# Shaping a minibinder against the copper chaperone PCu(A)C

The target is PCu(A)C, a copper chaperone from Bradyrhizobium, or possibly one domain of it. The binder is a 66-residue miniprotein with three helices.

Target sequence: MTNARVPASDQIGTDLPLVMTIRNDAAEADALLRVRCGFANFAVKHAVDRGEGAPAMREIKSIPIPENKTIELKHDGYHVMLLQTRQKLTDGEKFTCAVVFQKAGTKETEVQVTRTP

Starting binder: SLRRMKRQLAKMDDEELAEFLRDFKKASKKEKDPKRRRREKRDYKAFKKYEKKLLRRNRRERNRNQ

The site on the target spans Arg34, Arg36, Asn41, Phe42, Val44, Glu59 and Leu83 in strands, and Ile12, Gly38, Gln84 and Arg86 in loops. Every structure and binding outcome here is computed, and none is measured.

Each step alters the running best and is compared with it, and its substitutions are kept only if it comes out ahead. Residues belong to the binder unless marked as the target's.

## 1. Glu19 and Ala27

In helix 2, Glu19 forms salt bridges with target Arg34 and Arg36, while Ala27 rests against target Arg86 and hydrogen-bonds to it through the backbone. What follows from Glu19 to Pro with Ala27 to Arg?

Prediction: The design is predicted to bind far more weakly, and no reliable arrangement of the complex emerges. Proline removes the charge and may distort the helix, while Arg27 could repel target Arg86.

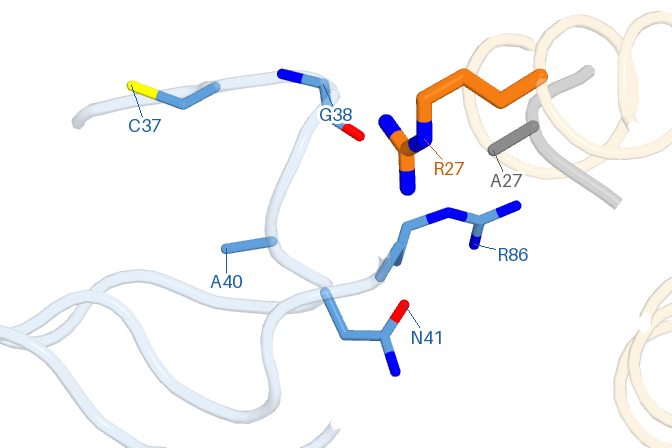
Ala27 to Arg near target Gly38, Asn41 and Arg86, with the old side chain gray, the new one orange and target residues blue. The close-ups each come from a single predicted structure, whose polar contacts are dashed; the description keeps to bonds found in a majority of the models.

## 2. Phe24

Phe24, in helix 2, only grazes target Asn41 and Arg86. What does Phe24 to Tyr do?

Prediction: The design comes out about level in the prediction. Tyr24 settles against target Asn41, but Arg22 now lies near the similarly charged target Arg36, perhaps cancelling any gain.

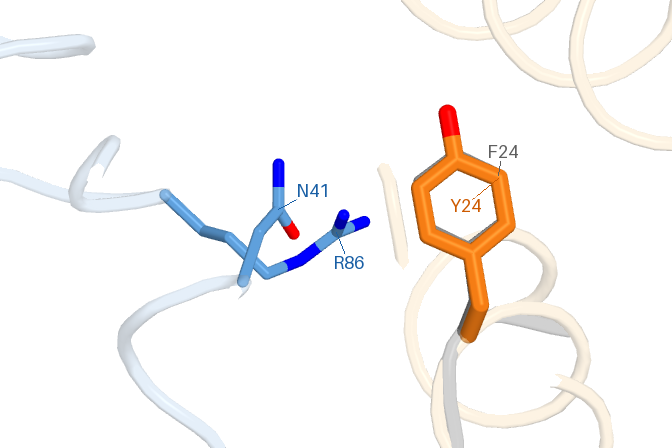
Phe24 to Tyr beside target Asn41 and Arg86.

## 3. Glu40 and Asn63

In helix 3, Glu40 pairs with target Arg86, and Asn63 has no lasting target contact. How do Glu40 to Asp and Asn63 to Leu fare?

Prediction: The pair is predicted to strengthen binding, and both substitutions enter the running best. Asp40 keeps the salt bridge, and Glu31 in the preceding loop gains one to the same arginine. The shorter acid may leave room for this partner, though Leu63, still away from the target, could help by favoring a helix.

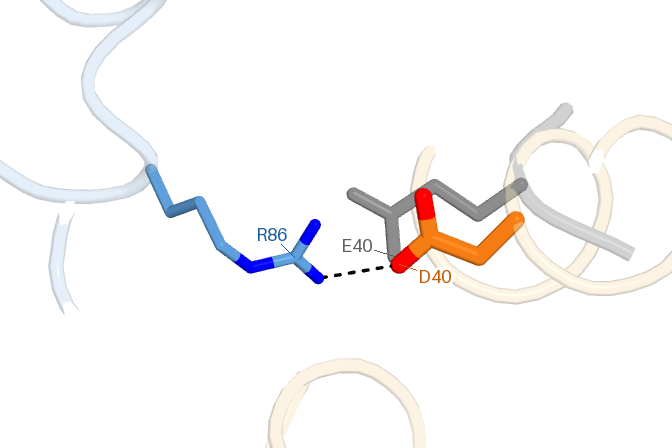
Glu40 to Asp beside target Arg86.

## 4. Glu19 and Phe24

Glu19 bridges target Arg34 and Arg36, and Phe24 now lies against target Asn41. What happens with Glu19 to Asp and Phe24 to Tyr?

Prediction: This design comes out far behind in the prediction. Tyr24 stays against target Asn41, but Asp19 bridges only to target Arg36. Glu16 picks up a bridge to target Arg34, while Glu31 loses its own to target Arg86. Aspartate may be too short to serve two arginines.

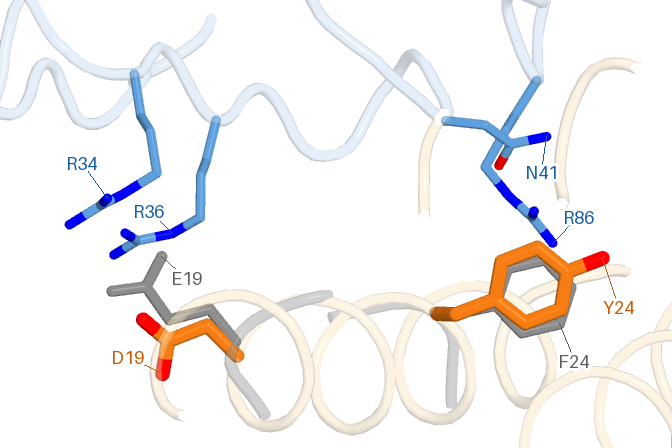
Glu19 to Asp and Phe24 to Tyr with target Arg34, Arg36, Asn41 and Arg86.

## 5. Lys11 and Phe20

Lys11, in helix 1, forms a salt bridge with target Glu59, and Phe20, in helix 2, presses on target Phe42. What comes of Lys11 to Asn with Phe20 to Met?

Prediction: The binder is predicted to bind much more weakly and finds no convincing placement. It gives up a charge pair and an aromatic contact together, so either could be responsible.

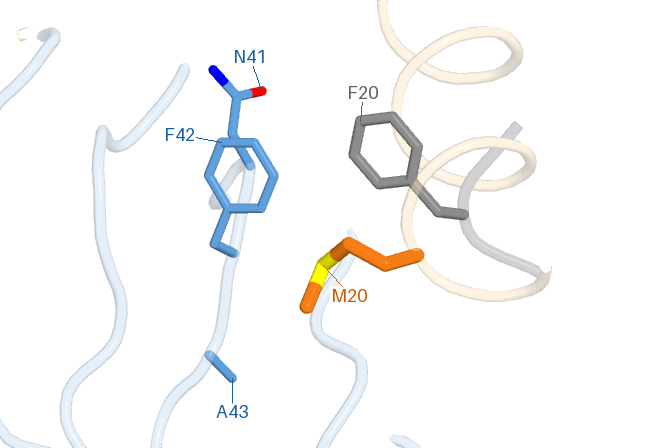
Phe20 to Met near target Asn41, Phe42 and Ala43.

## 6. Glu15 and Glu31

Glu15, early in helix 2, brushes target Arg34, and Glu31 pairs with target Arg86. Where do Glu15 to Gln and Glu31 to Met leave the design?

Prediction: They leave it far behind in the prediction. Gln15 still brushes target Arg34, Met31 hardly reaches target Arg86, and Leu9 slips off target Phe42. Removing two acids probably lessens the attraction to this arginine-rich surface.

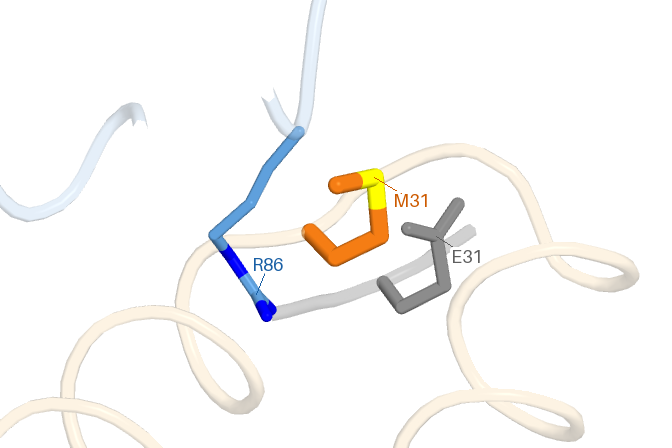
Glu31 to Met beside target Arg86.

## 7. Met5 and Glu16

Met5, in helix 1, lies on target Phe42 and Gln84, and Glu16, in helix 2, rests against target Arg34. What is the effect of Met5 to Asp with Glu16 to Asp?

Prediction: The substitutions are predicted to weaken binding greatly. Asp5 hydrogen-bonds to target Asn41 and Gln84 and still meets target Phe42, while Asp16 merely grazes target Lys61. Arg4 and Gln8 gain contacts, but Glu19 loses its bridge to target Arg36, and Ala27 and Glu31 let go of target Arg86, which Arg39 now approaches. The binder seems to shift, trading salt bridges for less useful contacts.

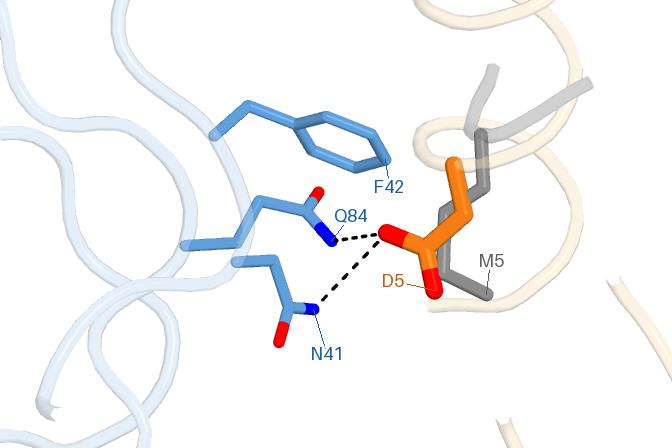
Met5 to Asp among target Asn41, Phe42 and Gln84.

## 8. Glu16 and Asp40

Glu16 leans on target Arg34, and Asp40 bridges to target Arg86. How does the design respond to Glu16 to Gln and Asp40 to Glu?

Prediction: It is predicted to bind far more weakly. Both new residues keep those contacts, yet Leu9 leaves target Phe42 and Glu31 loses target Arg86. That fits the idea that a longer acid at 40 displaces Glu31, although the missing charge at 16 may also matter.

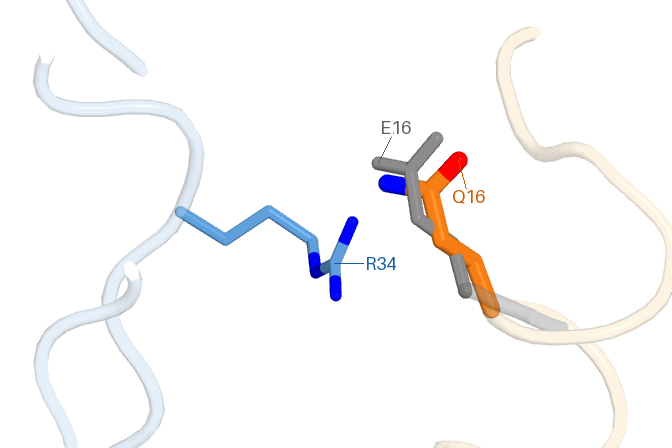
Glu16 to Gln beside target Arg34.

## 9. Glu15 and Arg36

Glu15 lightly touches target Arg34, and the binder's own Arg36, in helix 3, grazes target Ile12. What do Glu15 to Trp and Arg36 to Ile bring?

Prediction: The design falls far behind in the prediction, with no dependable bound structure. Two charged residues become hydrophobic, which may suit this largely polar surface poorly, but their effects cannot be separated.

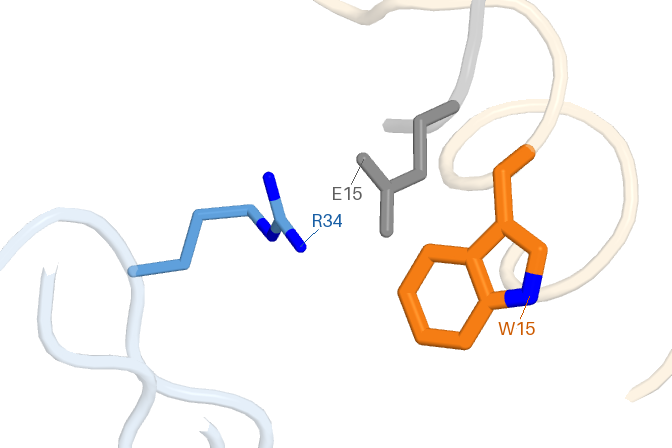
Glu15 to Trp near target Arg34.

## 10. Phe24

Phe24 sits against target Asn41. What does Phe24 to Tyr do alone, now that Asp40 and Leu63 are present?

Prediction: It is predicted to weaken binding. Tyr24 keeps the same contact, so the contacts offer no explanation. The drop is smaller than in step 4, suggesting that Asp19 adds a cost of its own there.

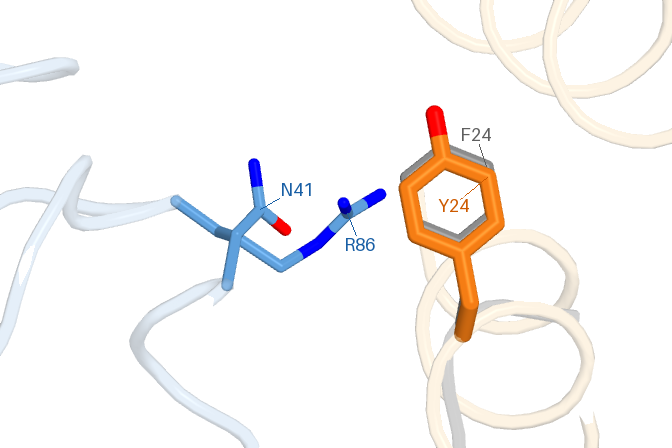
Phe24 to Tyr with target Asn41 and Arg86.

## 11. Arg4 and Asp23

Arg4, in helix 1, now only skims target Asp15 and Gln84, while Asp23, in helix 2, forms a salt bridge with target Arg36. What follows from Arg4 to His with Asp23 to Tyr?

Prediction: The variant is predicted to bind much more weakly, and its position on the target is uncertain. Replacing a paired acid with a bulky neutral ring is a plausible cause, though His4 may contribute.

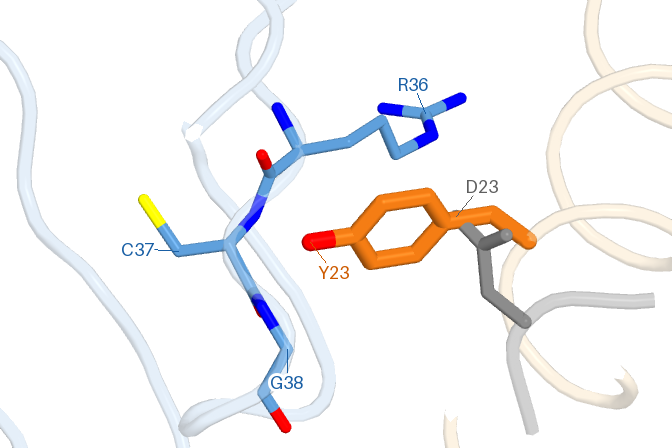
Asp23 to Tyr near target Arg36, Cys37 and Gly38.

## 12. Glu15

Glu15 makes only glancing contact with target Arg34. How does Glu15 to Asp compare?

Prediction: It comes out behind in the prediction. Asp15 keeps the charge but has no persistent target contact, so reach probably matters even at the edge of the site.

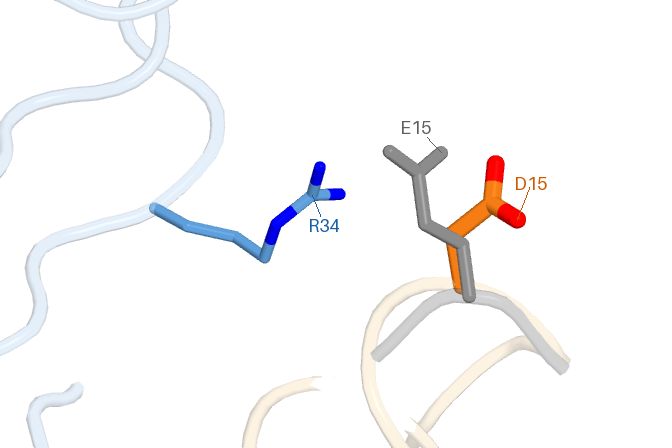
Glu15 to Asp near target Arg34.

## 13. Glu15 and Ser28

In helix 2, Glu15 grazes target Arg34 and Ser28 grazes target Arg86. What happens when Glu15 to Asp accompanies Ser28 to Glu?

Prediction: The combination is predicted to weaken binding greatly, and the complex cannot be modelled with confidence. Since Asp15 alone costs less, Glu28 appears to add harm, perhaps by crowding the acids already around target Arg86.

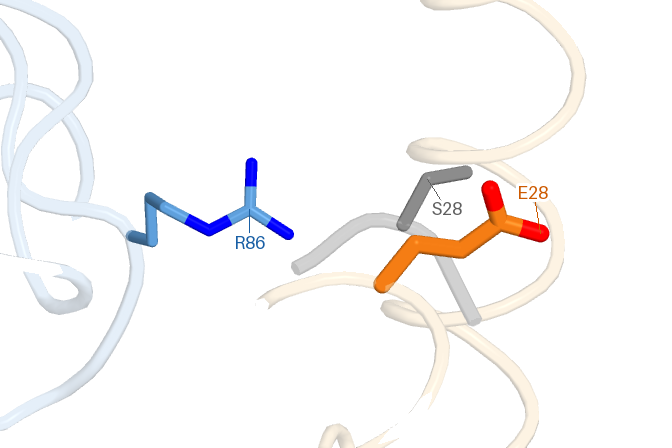
Ser28 to Glu near target Arg86.

## 14. Arg4 and Glu19

Arg4 skims target Asp15 and Gln84, and Glu19 pairs with target Arg34 and Arg36. What results from Arg4 to Ala with Glu19 to Asp?

Prediction: The design comes out far behind in the prediction. Ala4 makes no regular contact, and Asp19 again holds only target Arg36. The echo of step 4 points toward the shortened acid, although neither step tests it alone.

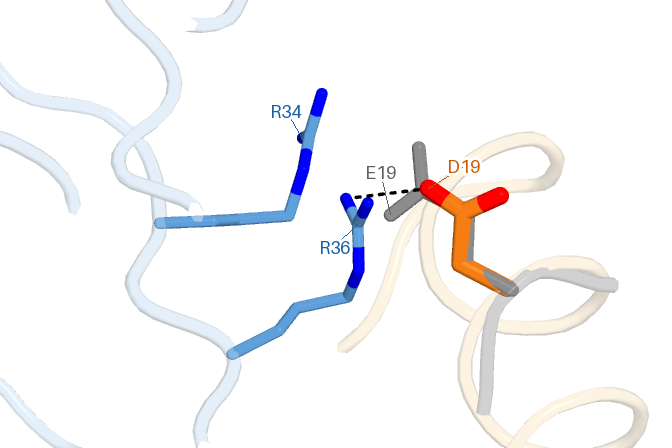
Glu19 to Asp with target Arg34 and Arg36.

## 15. Asp43

Asp43, in helix 3, has no lasting contact with the target. What does Asp43 to Tyr do?

Prediction: The design is predicted to bind more tightly and becomes the running best. Tyr43 also stays clear of the target, so contacts do not explain the gain. It may steady the binder's own fold, since tyrosine suits a helix better than aspartate and can nestle against neighboring side chains.

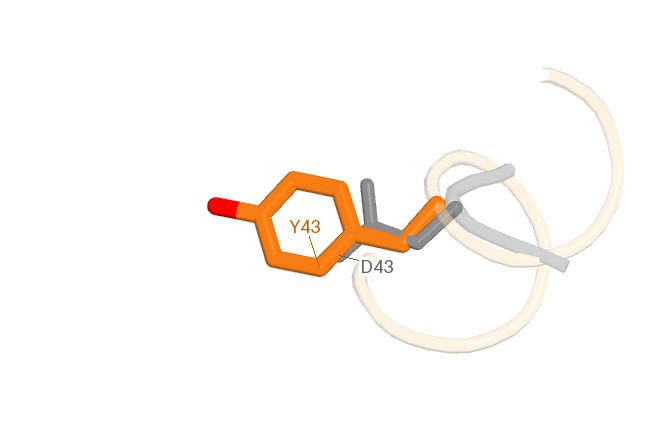
Asp43 to Tyr, with no target residue close enough to be drawn.

## 16. Arg22 and Glu51

Arg22, in helix 2, lies near the like charge of target Arg36, and Glu51, in helix 3, is away from the interface. How do Arg22 to Glu and Glu51 to Ala fare?

Prediction: Binding is predicted to stay about the same, so neither is kept. Neither new residue holds a target contact. The possible repulsion disappears without a salt bridge replacing it, and it may have cost little anyway.

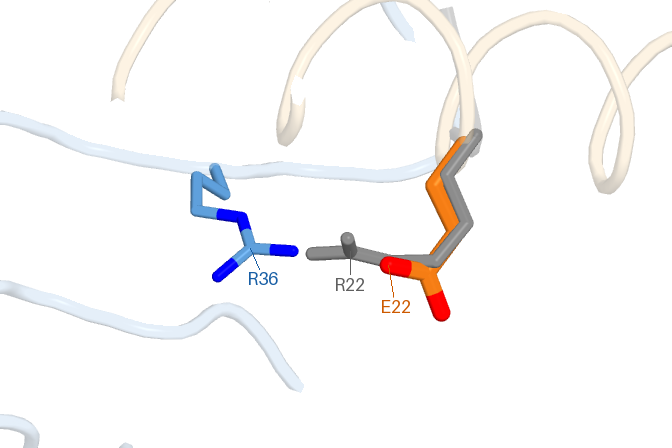
Arg22 to Glu near target Arg36.

## 17. Ser1 and Met5

Ser1, at the chain's tip, makes no regular target contact, whereas Met5 now lies across target Asn41, Phe42 and Gln84. What comes of Ser1 to Thr with Met5 to Gln?

Prediction: The binder is predicted to bind far more weakly, with no trustworthy docked arrangement. Gln5 is the likelier cause, since it puts a polar amide where a hydrophobic side chain covers an aromatic ring.

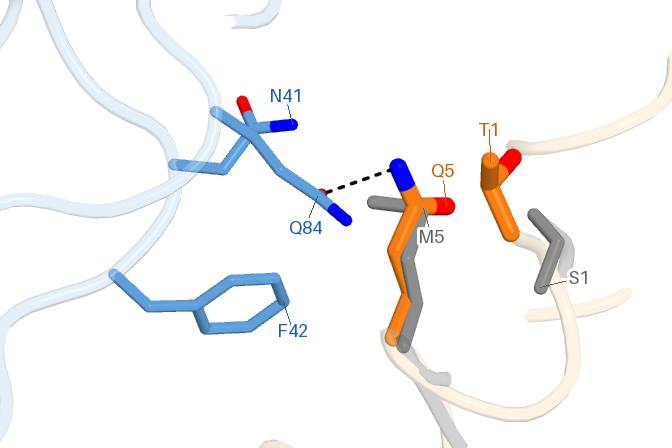
Met5 to Gln and Ser1 to Thr, with target Asn41, Phe42 and Gln84.

## 18. Phe20 and Phe24

Phe20 presses on target Phe42, and Phe24, one turn along, on target Asn41. What is the effect of Phe20 to Trp with Phe24 to Tyr?

Prediction: The pair comes out ahead in the prediction, and both join the running best. Trp20 keeps the contact with target Phe42 and adds a hydrogen bond to the backbone of target Asn41, which its ring NH can supply. Tyr24 only brushes target Asn41 and Arg86. Leu9 loosens from target Phe42, and Glu15 loses a salt bridge it makes with target Arg34 in the preceding design. Tyr24 alone does not help in earlier steps, so Trp20 is the likelier contributor, though it is never tested separately.

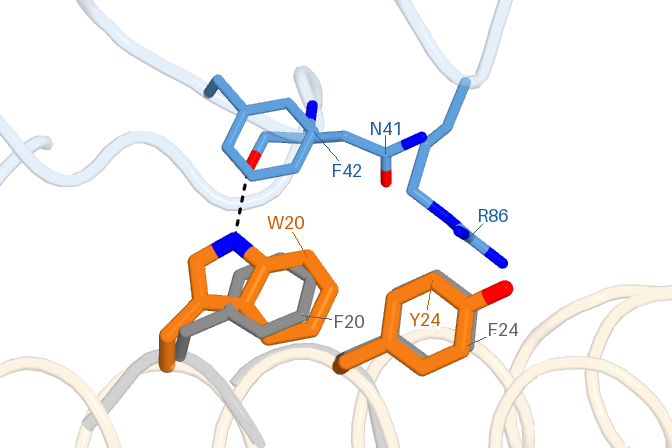
Phe20 to Trp and Phe24 to Tyr with target Asn41, Phe42 and Arg86.

## 19. Leu9 and Glu19

Leu9, in helix 1, now just grazes target Phe42, and Glu19 bridges to target Arg34. Where do Leu9 to Ile and Glu19 to His leave the design?

Prediction: It is predicted to bind more weakly. Ile9 sits against target Phe42 and His19 against target Arg36, but the salt bridge is gone. Closer packing apparently does not repay the lost charge.

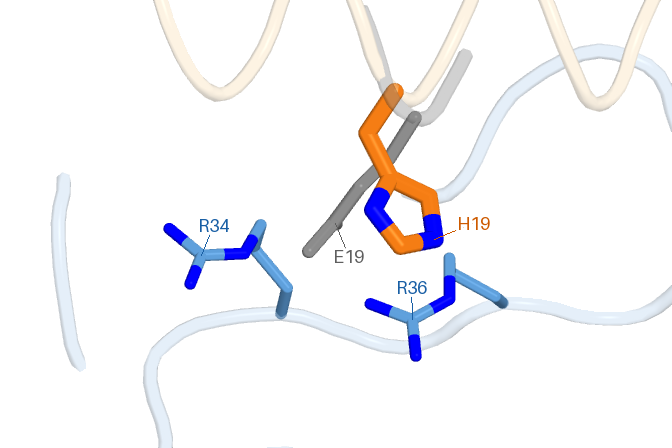
Glu19 to His with target Arg34 and Arg36.

## What the predictions favor

The best design overall comes from step 18 and carries Phe20 to Trp, Phe24 to Tyr, Glu40 to Asp, Asp43 to Tyr and Asn63 to Leu. It is predicted to bind far more tightly than the start, with a confidently modelled interface.

Final binder: SLRRMKRQLAKMDDEELAEWLRDYKKASKKEKDPKRRRRDKRYYKAFKKYEKKLLRRNRRERLRNQ

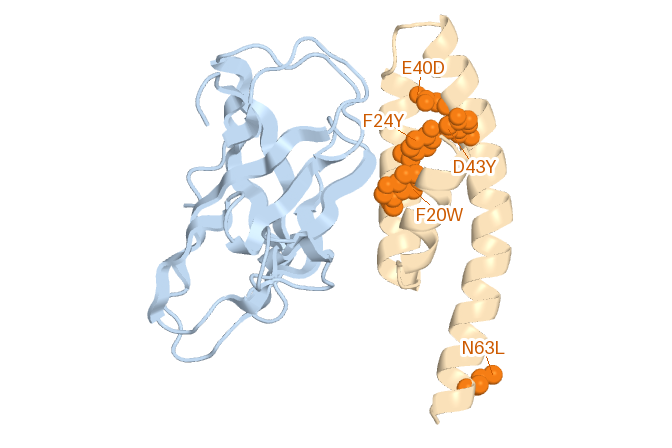
The whole final complex, with the target pale blue, the binder pale orange and side chains that differ from the start as orange spheres.

The predictions favor a mostly hydrophobic cover over target Phe42, made by Met5, Gln8, Met12 and Trp20, with the tryptophan also bonding to the backbone of target Asn41. Around it they favor complementary charges: Lys11 for target Glu59, Glu16 and Glu19 for target Arg34, Asp23 for target Arg36, and Glu31 and Asp40 for target Arg86, with the small Ala27 alongside. Length appears to matter as well as charge, with glutamate preferred at 15, 16 and 19 and aspartate at 40. Away from the interface, tyrosine is favored at 43.

The changes to avoid, though mostly tested in pairs, are a polar residue at 5, loss of the ring at 20, removal of the acids facing the target's arginines, and long charged side chains at 27 or 28.